Client: The target is a recombinase family protein from Actinomycetota.

Target sequence: MKPLMYGYVRVADEAQDDEINQTEGALRSFADTEGYCYATTFYEHQSGSHAAFEELTEELQRADAHYVVVLSLDHVSRHPLLRSHMLRRLEAHANALVLTVEP

Starting binder sequence: SLAGMTKKEILEDVVLEAKGLVSFAALEAASAKKEGKSKKEIRKEIRALAAEYQADIKKEFKDLDLPKKDLKKSLKDFRAEVQAILDKN

Here is the predicted structure of the unmutated complex.
Amino acid sequence: MKPLMYGYVRVADEAQDDEINQTEGALRSFADTEGYCYATTFYEHQSGSHAAFEELTEELQRADAHYVVVLSLDHVSRHPLLRSHMLRRLEAHANALVLTVEP
Amino acid sequence: SLAGMTKKEILEDVVLEAKGLVSFAALEAASAKKEGKSKKEIRKEIRALAAEYQADIKKEFKDLDLPKKDLKKSLKDFRAEVQAILDKN
């Protein structure tokens, strides 16, 4: 039985639909290749917002799911301290890990 | 990545990240309230986060050689927003 995996995409202000679709496609391809069942993608549209991140955390809890994929950790946050706090929140509240497609 | 950014662009990014820190503190406060923590516990947690974040803002401005005028404004704004979170809890 393949574990569930959720995508998280921070949408840049200038991002085109093609760029967003390509990013989601990369996340889905990663999930397929690595043996996960890709559930859905959460999109964070506003800079400095955590609304979609909280929805993701709640969905992980609801589904008893433990895997998130992002293109890179910059999608979580480019700020190292904030990034570490966000990752720890996923671990603490959903026992979830973030995997990255790009190094 | 700060590569290729002007100092003005770096400052704008740092200010935006400080707003992200406030937004995250608000999320933590709401979460603690939902978990049933007391007002005293929530305020203690928020003050601890705020102290850590304020120190980080100061360190980042120093490390990136950003203007003291902009630091003072960023800290003033940060503290006002944290106080708003405390007032709600």
């Amino acid at each position: 039985m393949k574990p569930l995996m959720y995508g998280y995409v921070r949408v840049a202000d200038e991002a085109q639909d093609d760029e967003i679709n390509q990013t989601e496609g990369a996340l889905r391809s990663f999930a397929d290749t690595e043996g996960y069942c890709y559930a859905t993608t959460f999109y964070e549209h506003q800079s400095g917002s955590h609304a979609a991140f909280e929805e993701l955390t709640e969905e992980l809890q609801r589904a008893d799911a433990h895997y998130v994929v992002v293109l890179s950790l910059d999608h979580v946050s480019r700020h190292p301290l904030l990034r570490s706090h966000m990752l720890r929140r996923l671990e603490a509240h959903a026992n979830a890990l973030v995997l990255t497609v790009e190094p | 990545s700060l590569a290729g950014m002007t100092k003005k662009e770096i400052l704008e990014d740092v200010v935006l990240e400080a707003k992200g820190l406030v937004s995250f503190a608000a999320l933590e406060a709401a979460s603690a309230k939902k978990e049933g923590k007391s007002k005293k516990e929530i305020r203690k947690e928020i003050r601890a986060l705020a102290a850590e974040y304020q120190a980080d803002i100061k360190k980042e401005f120093k490390d990136l050689d950003l203007p003291k005028k902009d630091l003072k404004k960023s800290l003033k704004d940060f503290r006002a927003e944290v106080q708003a979170i405390l007032d709600k809890n």

Consultant: The structures are modelled, and every effect on binding is predicted from them rather than measured.

Client: Is it bad news for binding if the binder has lysine in place of Leu16 and tyrosine in place of Ser23?

Consultant: Yes, it is predicted to be bad news. Lys16 pairs with the binder's own Asp13, whereas leucine rests against target Ser47. Tyr23 leans on target His50 but lacks serine's hydrogen bonds to that residue and the target's Gly48 backbone. The salt bridge from binder Lys34 to target Glu58 also goes. Either replacement could be responsible.

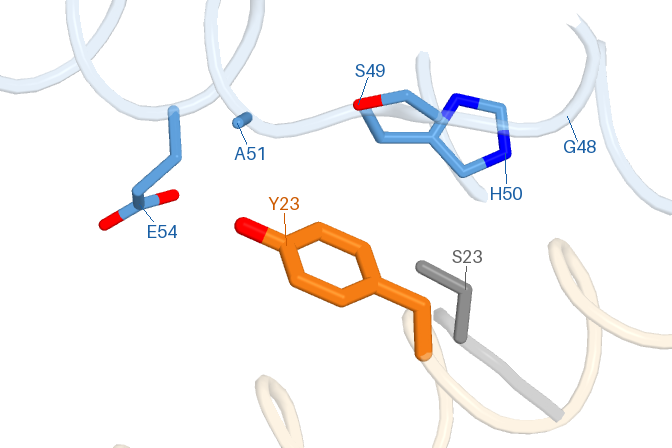
Tyrosine in place of Ser23, with the old side chain gray, the new one orange, and target Gly48, Ser49, His50, Ala51 and Glu54 blue. Only one of the repeated predictions is pictured each time, with dashes for its possible hydrogen bonds; only those that persist from model to model count as bonds in the text.

Client: Should isoleucine in place of Leu27 and lysine in place of Glu52 go into affinity maturation?

Consultant: No; together they are predicted to undermine binding severely. The binder shifts, and Ile27 keeps target Glu54 but trades Arg89 for His50. Position 52 moves from target Leu81 to His85, bringing a positive charge near target Arg88. Repulsion may contribute, though this design cannot separate the replacements.

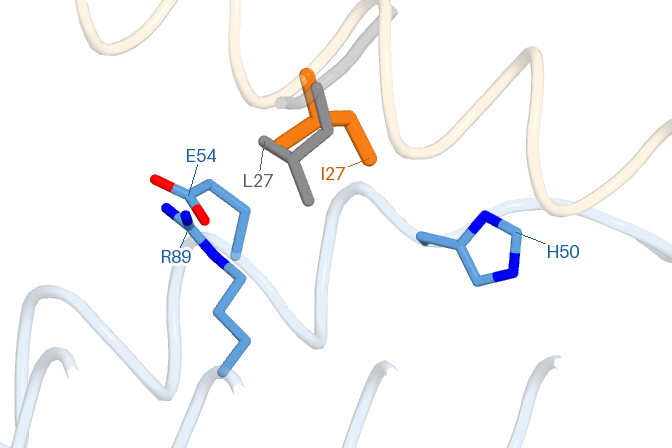
Isoleucine in place of Leu27, with target His50, Glu54 and Arg89.

Client: Does the design with aspartate in place of Glu28 represent an improvement in binding?

Consultant: No, a large predicted regression. The salt bridge to target Arg89 survives, but the binder shifts: its Ser23 loses hydrogen bonds to target Gly48 and His50, and its Phe24 leaves target His85. Aspartate is one carbon shorter, so reaching the arginine may pull the helix out of position.

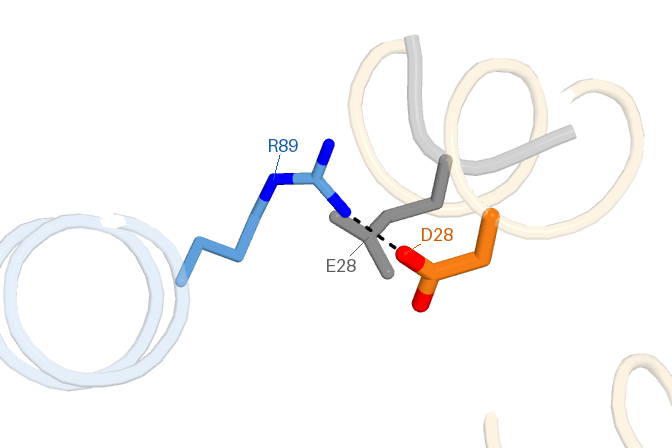
Aspartate in place of Glu28, with target Arg89.

Client: Does the binder bind better with valine in place of Leu49?

Consultant: No, worse, by prediction. Valine sits against target His85, which leucine only grazes, but binder Tyr53 loses its hydrogen bond to that histidine, and binder Lys34 its salt bridge to target Glu58. The closer contact may come at the expense of more useful ones.

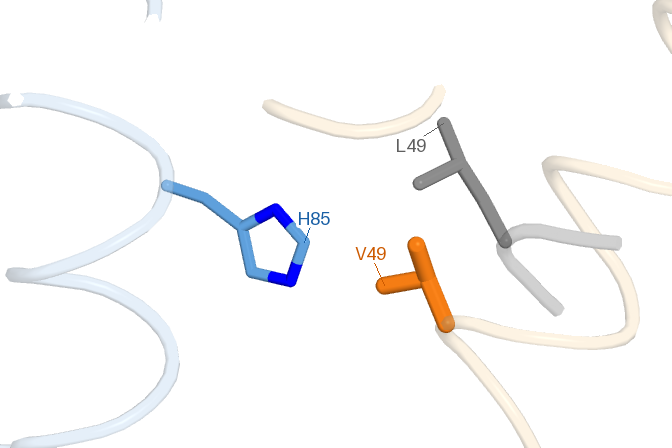
Valine in place of Leu49, with target His85.

Client: With asparagine in place of Glu17, how well does it bind?

Consultant: Probably better than before, the prediction says. Both side chains lie against target His79, and binder Leu21 now reaches it too. A shorter, neutral residue may let this target loop settle more closely. This becomes the working design, on which replacements now build.

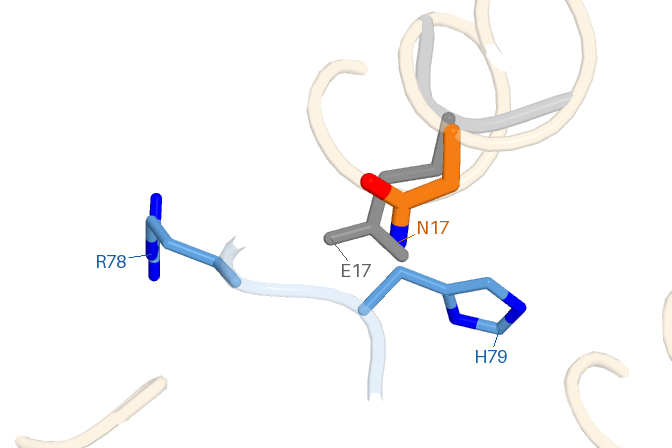
Asparagine in place of Glu17, with target Arg78 and His79.

Client: Is arginine in place of Tyr53 bad news for binding?

Consultant: Yes, very bad news in the prediction. Tyrosine, on the binder's second helix, covers target Leu81 and His85 and hydrogen-bonds to the latter. With arginine, no reliable bound arrangement emerges. A flexible, charged chain is presumably a poor substitute for a ring on this partly hydrophobic surface.

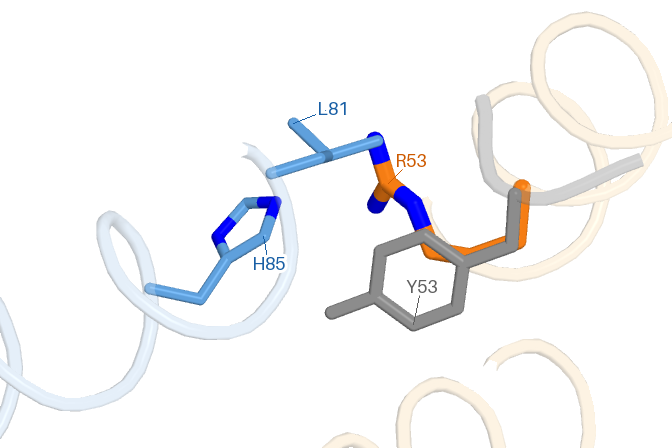
Arginine in place of Tyr53, with target Leu81 and His85.

Client: Should glutamine in place of Leu21 go into affinity maturation?

Consultant: Not on this showing; it seems to undermine predicted binding badly. Leucine nestles against target His79 and Leu82, while the glutamine design cannot be placed with confidence. Losing hydrophobic contact without compensation is a plausible cause.

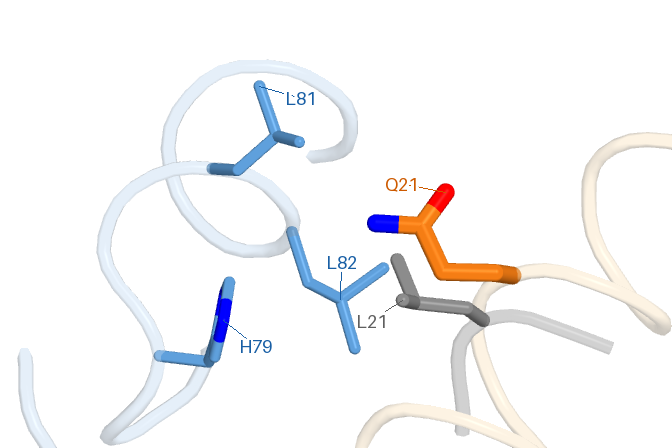
Glutamine in place of Leu21, with target His79, Leu81 and Leu82.

Client: Does alanine in place of Val14 represent an improvement?

Consultant: Yes, a predicted improvement. Neither residue touches the target consistently, but binder Asn17 gains a hydrogen bond to target His79. The effect is probably indirect, perhaps because alanine suits a helix better than branched valine. The working design now carries Ala14 and Asn17.

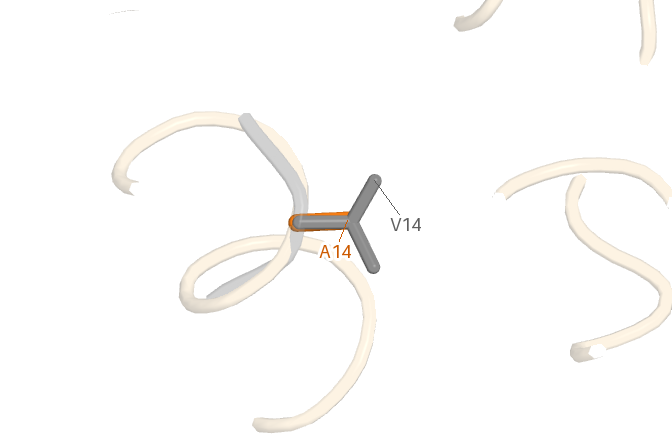
Alanine in place of Val14, with no target residue near enough to draw.

Client: Does this new working design bind better with glutamine in place of Leu21?

Consultant: No, it is again computed to bind far worse. Leucine's contacts with target His79 and Leu82 give way to an uncertain placement, so Ala14 does not make this replacement tolerable.

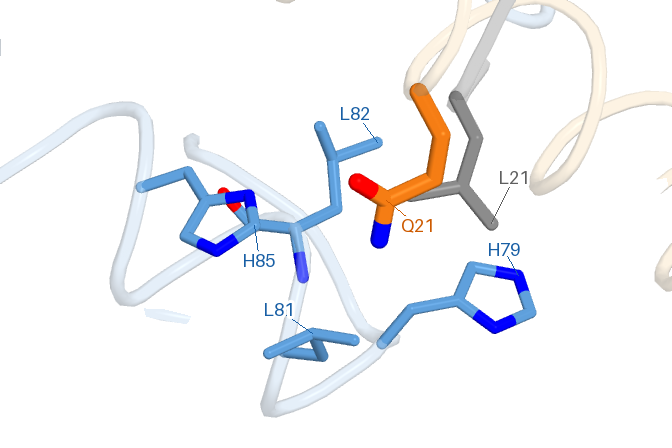
Glutamine in place of Leu21, with target His79, Leu81, Leu82 and His85.

Client: With valine in place of Gly20, how well does it bind?

Consultant: Much less well than before, by prediction. Glycine lies just within reach of target Gly48, His50 and Leu82. Valine presses on Leu82, and binder Leu21, Ser23 and Lys34 lose their respective links to target His79, Gly48 and Glu58. New links from binder Glu52 to target Arg88 and binder Glu60 to target His79 do not compensate. There seems to be too little room for valine.

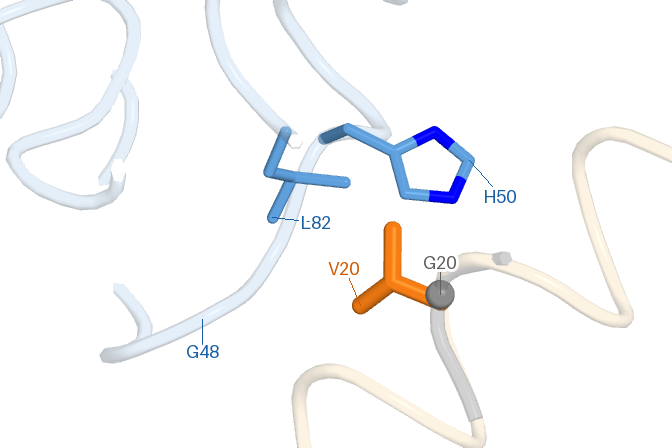
Valine in place of Gly20, with the old binder laid onto the new pose beside target Gly48, His50 and Leu82.

Client: Are methionine in place of Leu27 and proline in place of Glu28 bad news?

Consultant: Yes, very bad news for predicted binding. Leu27 normally touches target Glu54 and Arg89, and Glu28 pairs with that arginine; this design has no dependable placement. Proline removes the charge and tends to disrupt helices, making it the likelier culprit, but methionine's share is unknown.

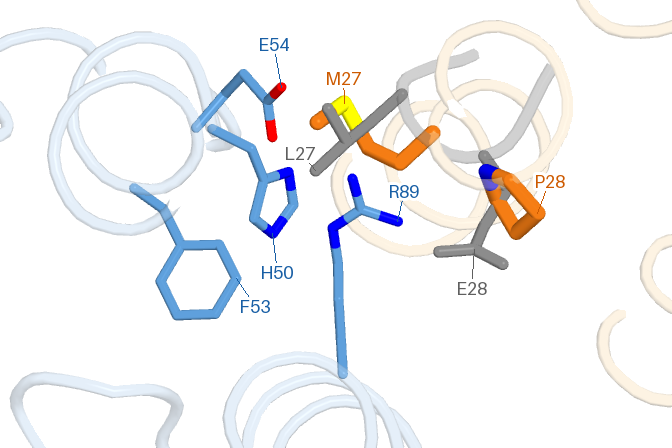
Methionine in place of Leu27 and proline in place of Glu28, overlaid on the earlier pose with target His50, Phe53, Glu54 and Arg89.

Client: Should leucine in place of Tyr53 go into affinity maturation?

Consultant: No; it is expected to weaken binding greatly. Leucine contacts target Leu82 instead of Leu81 and His85. Binder Leu49 and Glu52 pick up His85, but binder Asn17 and Leu21 lose links to target His79, and binder Ser23 to target Gly48. Hydrophobicity alone appears insufficient here.

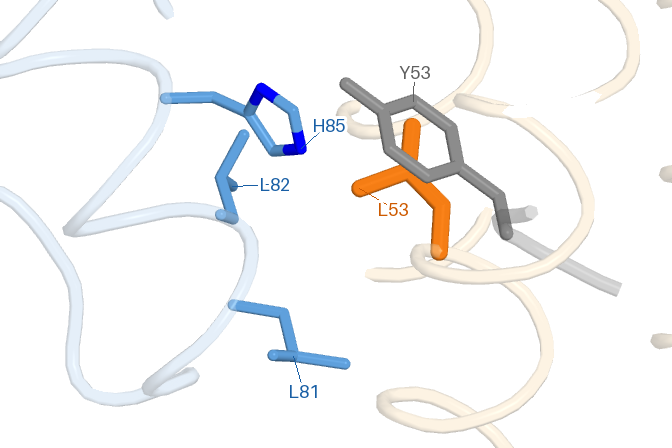
Leucine in place of Tyr53, with target Leu81, Leu82 and His85.

Client: Is the design with glutamine in place of Ile10 an improvement?

Consultant: No; modelled binding is neither better nor worse. That fits a position on the first helix where neither side chain makes lasting contact with the target. The working design keeps isoleucine.

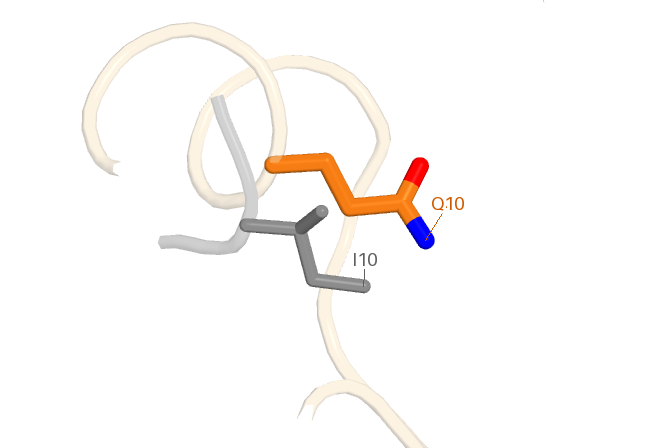
Glutamine in place of Ile10, with no target residue near enough to draw.

Client: Does it bind better with leucine in place of Lys19 and phenylalanine in place of Tyr53?

Consultant: No, about the same in the prediction. Position 19 only skims target Gly48 either way. Phenylalanine keeps the ring against target Leu81 and His85, and binder Glu52 takes over hydrogen bonding to His85. Binder Ser23 settles against target His50, while binder Asn17 loses its bond to target His79. The ring seems to matter more than the hydroxyl. Neither replacement is kept.

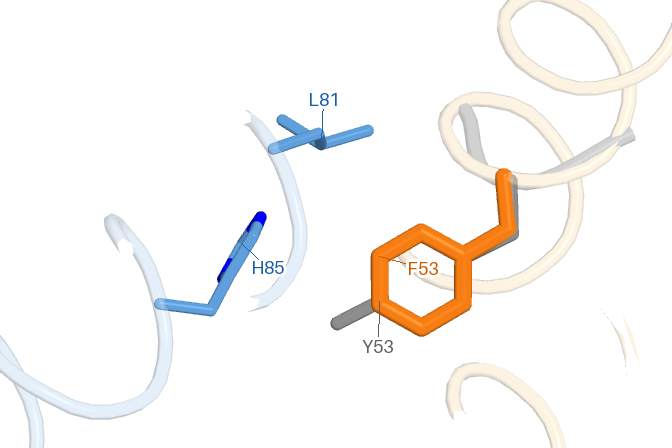
Phenylalanine in place of Tyr53, with target Leu81 and His85.

Client: With glutamine in place of Leu21 and glutamine in place of Glu60, how well does it bind?

Consultant: Probably better than before, according to the prediction, and both join the working design. Gln21 retains target Leu82 but lets go of His79. Gln60 hydrogen-bonds to that histidine, which glutamate hardly reaches. Binder Asp13 bonds to it too, while binder Asn17 and Asp56 cease to.

Since Gln21 alone fares far worse in the same background, Gln60 appears to rescue it, perhaps by reorganizing the bonds around target His79. Whether Gln60 would do as well alongside leucine is unknown.

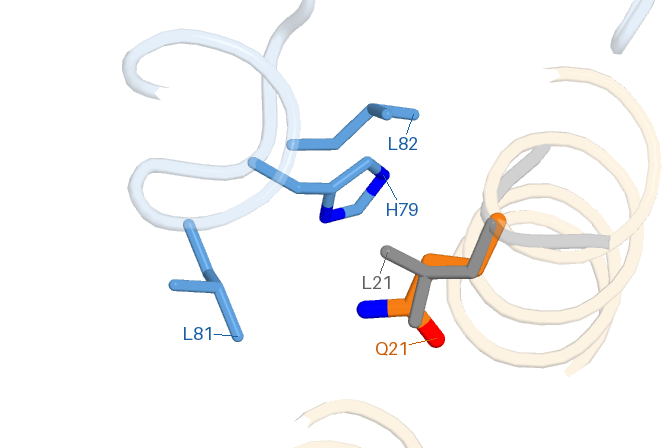
Glutamine in place of Leu21, with target His79, Leu81 and Leu82.

Client: Are serine in place of Leu16 and threonine in place of Phe24 bad news?

Consultant: Yes, the predicted loss is large, and the bound arrangement becomes uncertain. Leu16 touches target Ser47, while Phe24 fits among target His50, Leu82, His85, Met86 and Arg89. Threonine probably cannot fill the ring's space, although both replacements may contribute.

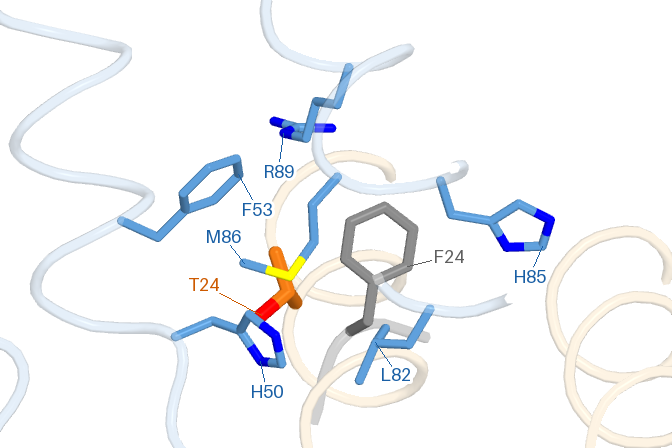
Threonine in place of Phe24, overlaid on the earlier pose with target His50, Phe53, Leu82, His85, Met86 and Arg89.

Client: Should glutamate in place of Met5 and serine in place of Leu16 go into affinity maturation?

Consultant: No; they seem to undermine computed binding. Met5, in a binder loop, brushes target Arg78, whereas glutamate finds no steady partner. Ser16 hydrogen-bonds to target Ser47 where leucine rests against it. Binder Phe24 also loses target His50, and binder Ser23 its bond to that residue's backbone. The new hydrogen bond apparently does not offset these losses.

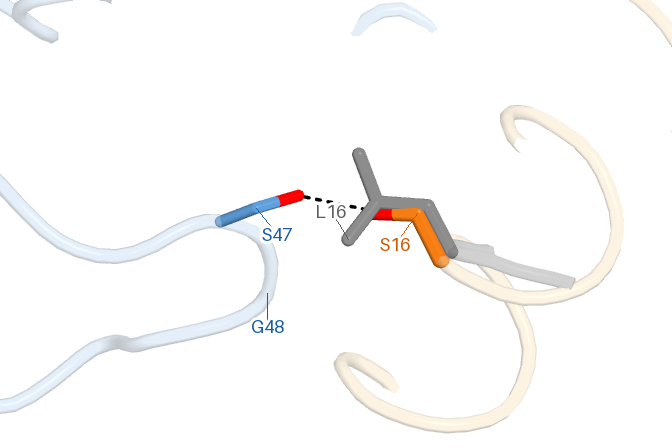
Serine in place of Leu16, with target Ser47 and Gly48.

Client: Do serine in place of Glu52 and glutamine in place of Asp56 represent an improvement?

Consultant: No, a large predicted regression. In the working design, Glu52 hydrogen-bonds to target His85 and Asp56 lies against target Leu81. The altered binder has no trustworthy placement, so its contacts cannot show which replacement matters more.

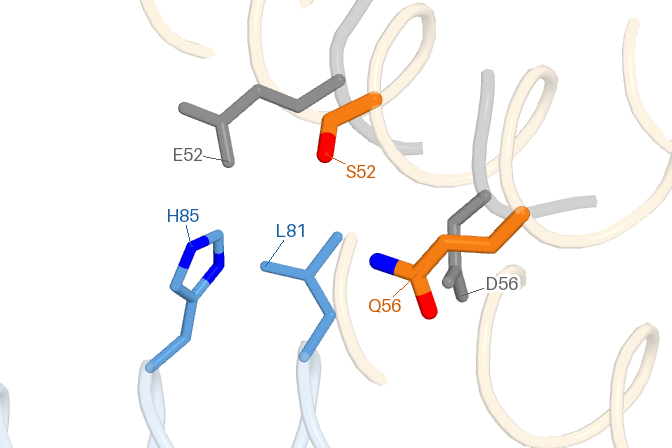
Serine in place of Glu52 and glutamine in place of Asp56, overlaid on the earlier pose with target Leu81 and His85.

Client: Does the current working design bind better with aspartate in place of Glu28?

Consultant: No, far worse by prediction. Glutamate forms a salt bridge with target Arg89, and this time aspartate yields no convincing complex. As in the starting binder, the same charge with less reach seems inadequate.

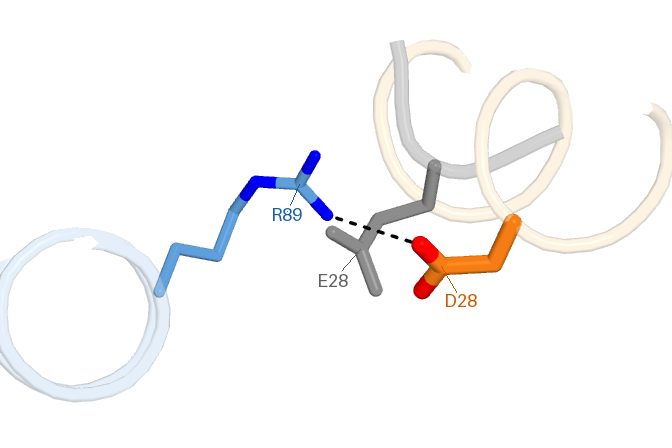
Aspartate in place of Glu28, with target Arg89.

Client: Which design is best overall?

Consultant: The one with alanine in place of Val14, asparagine in place of Glu17, and glutamine in place of both Leu21 and Glu60. It is predicted to bind far better than the start, with a confidently modelled interface.

Its sequence: SLAGMTKKEILEDAVLNAKGQVSFAALEAASAKKEGKSKKEIRKEIRALAAEYQADIKKQFKDLDLPKKDLKKSLKDFRAEVQAILDKN

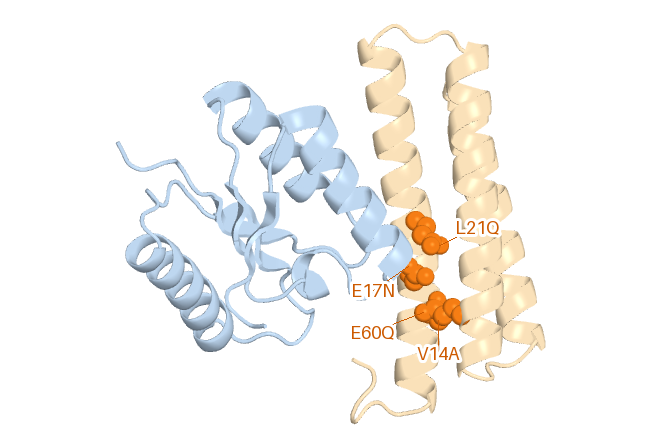
The whole final complex, with the target pale blue, the binder pale orange and side chains that differ from the start as orange spheres.

Client: What does this target want from a binder?

Consultant: The predictions favor aromatic rings against the target helix running through Leu81 and Arg89: phenylalanine at binder position 24, and tyrosine or phenylalanine at 53. Binder Leu27, Glu28 and Ser31 surround target Arg89, where glutamate's length appears important, and binder Lys34 pairs with target Glu58. Binder Glu52 and Asp56 support the contact at target His85 and Leu81.

Along the target's Ser47 to His50 stretch, they favor binder Gly20 for close approach, with Leu16 and a hydrogen-bonding Ser23, though evidence for those two comes from paired replacements. Near target Arg78 and His79, they favor binder Asp13 and neutral amides at 17 and 60, with alanine at 14 off the interface.

They argue against valine at 20, aspartate at 28, arginine or leucine at 53, and glutamine at 21 unless Gln60 accompanies it.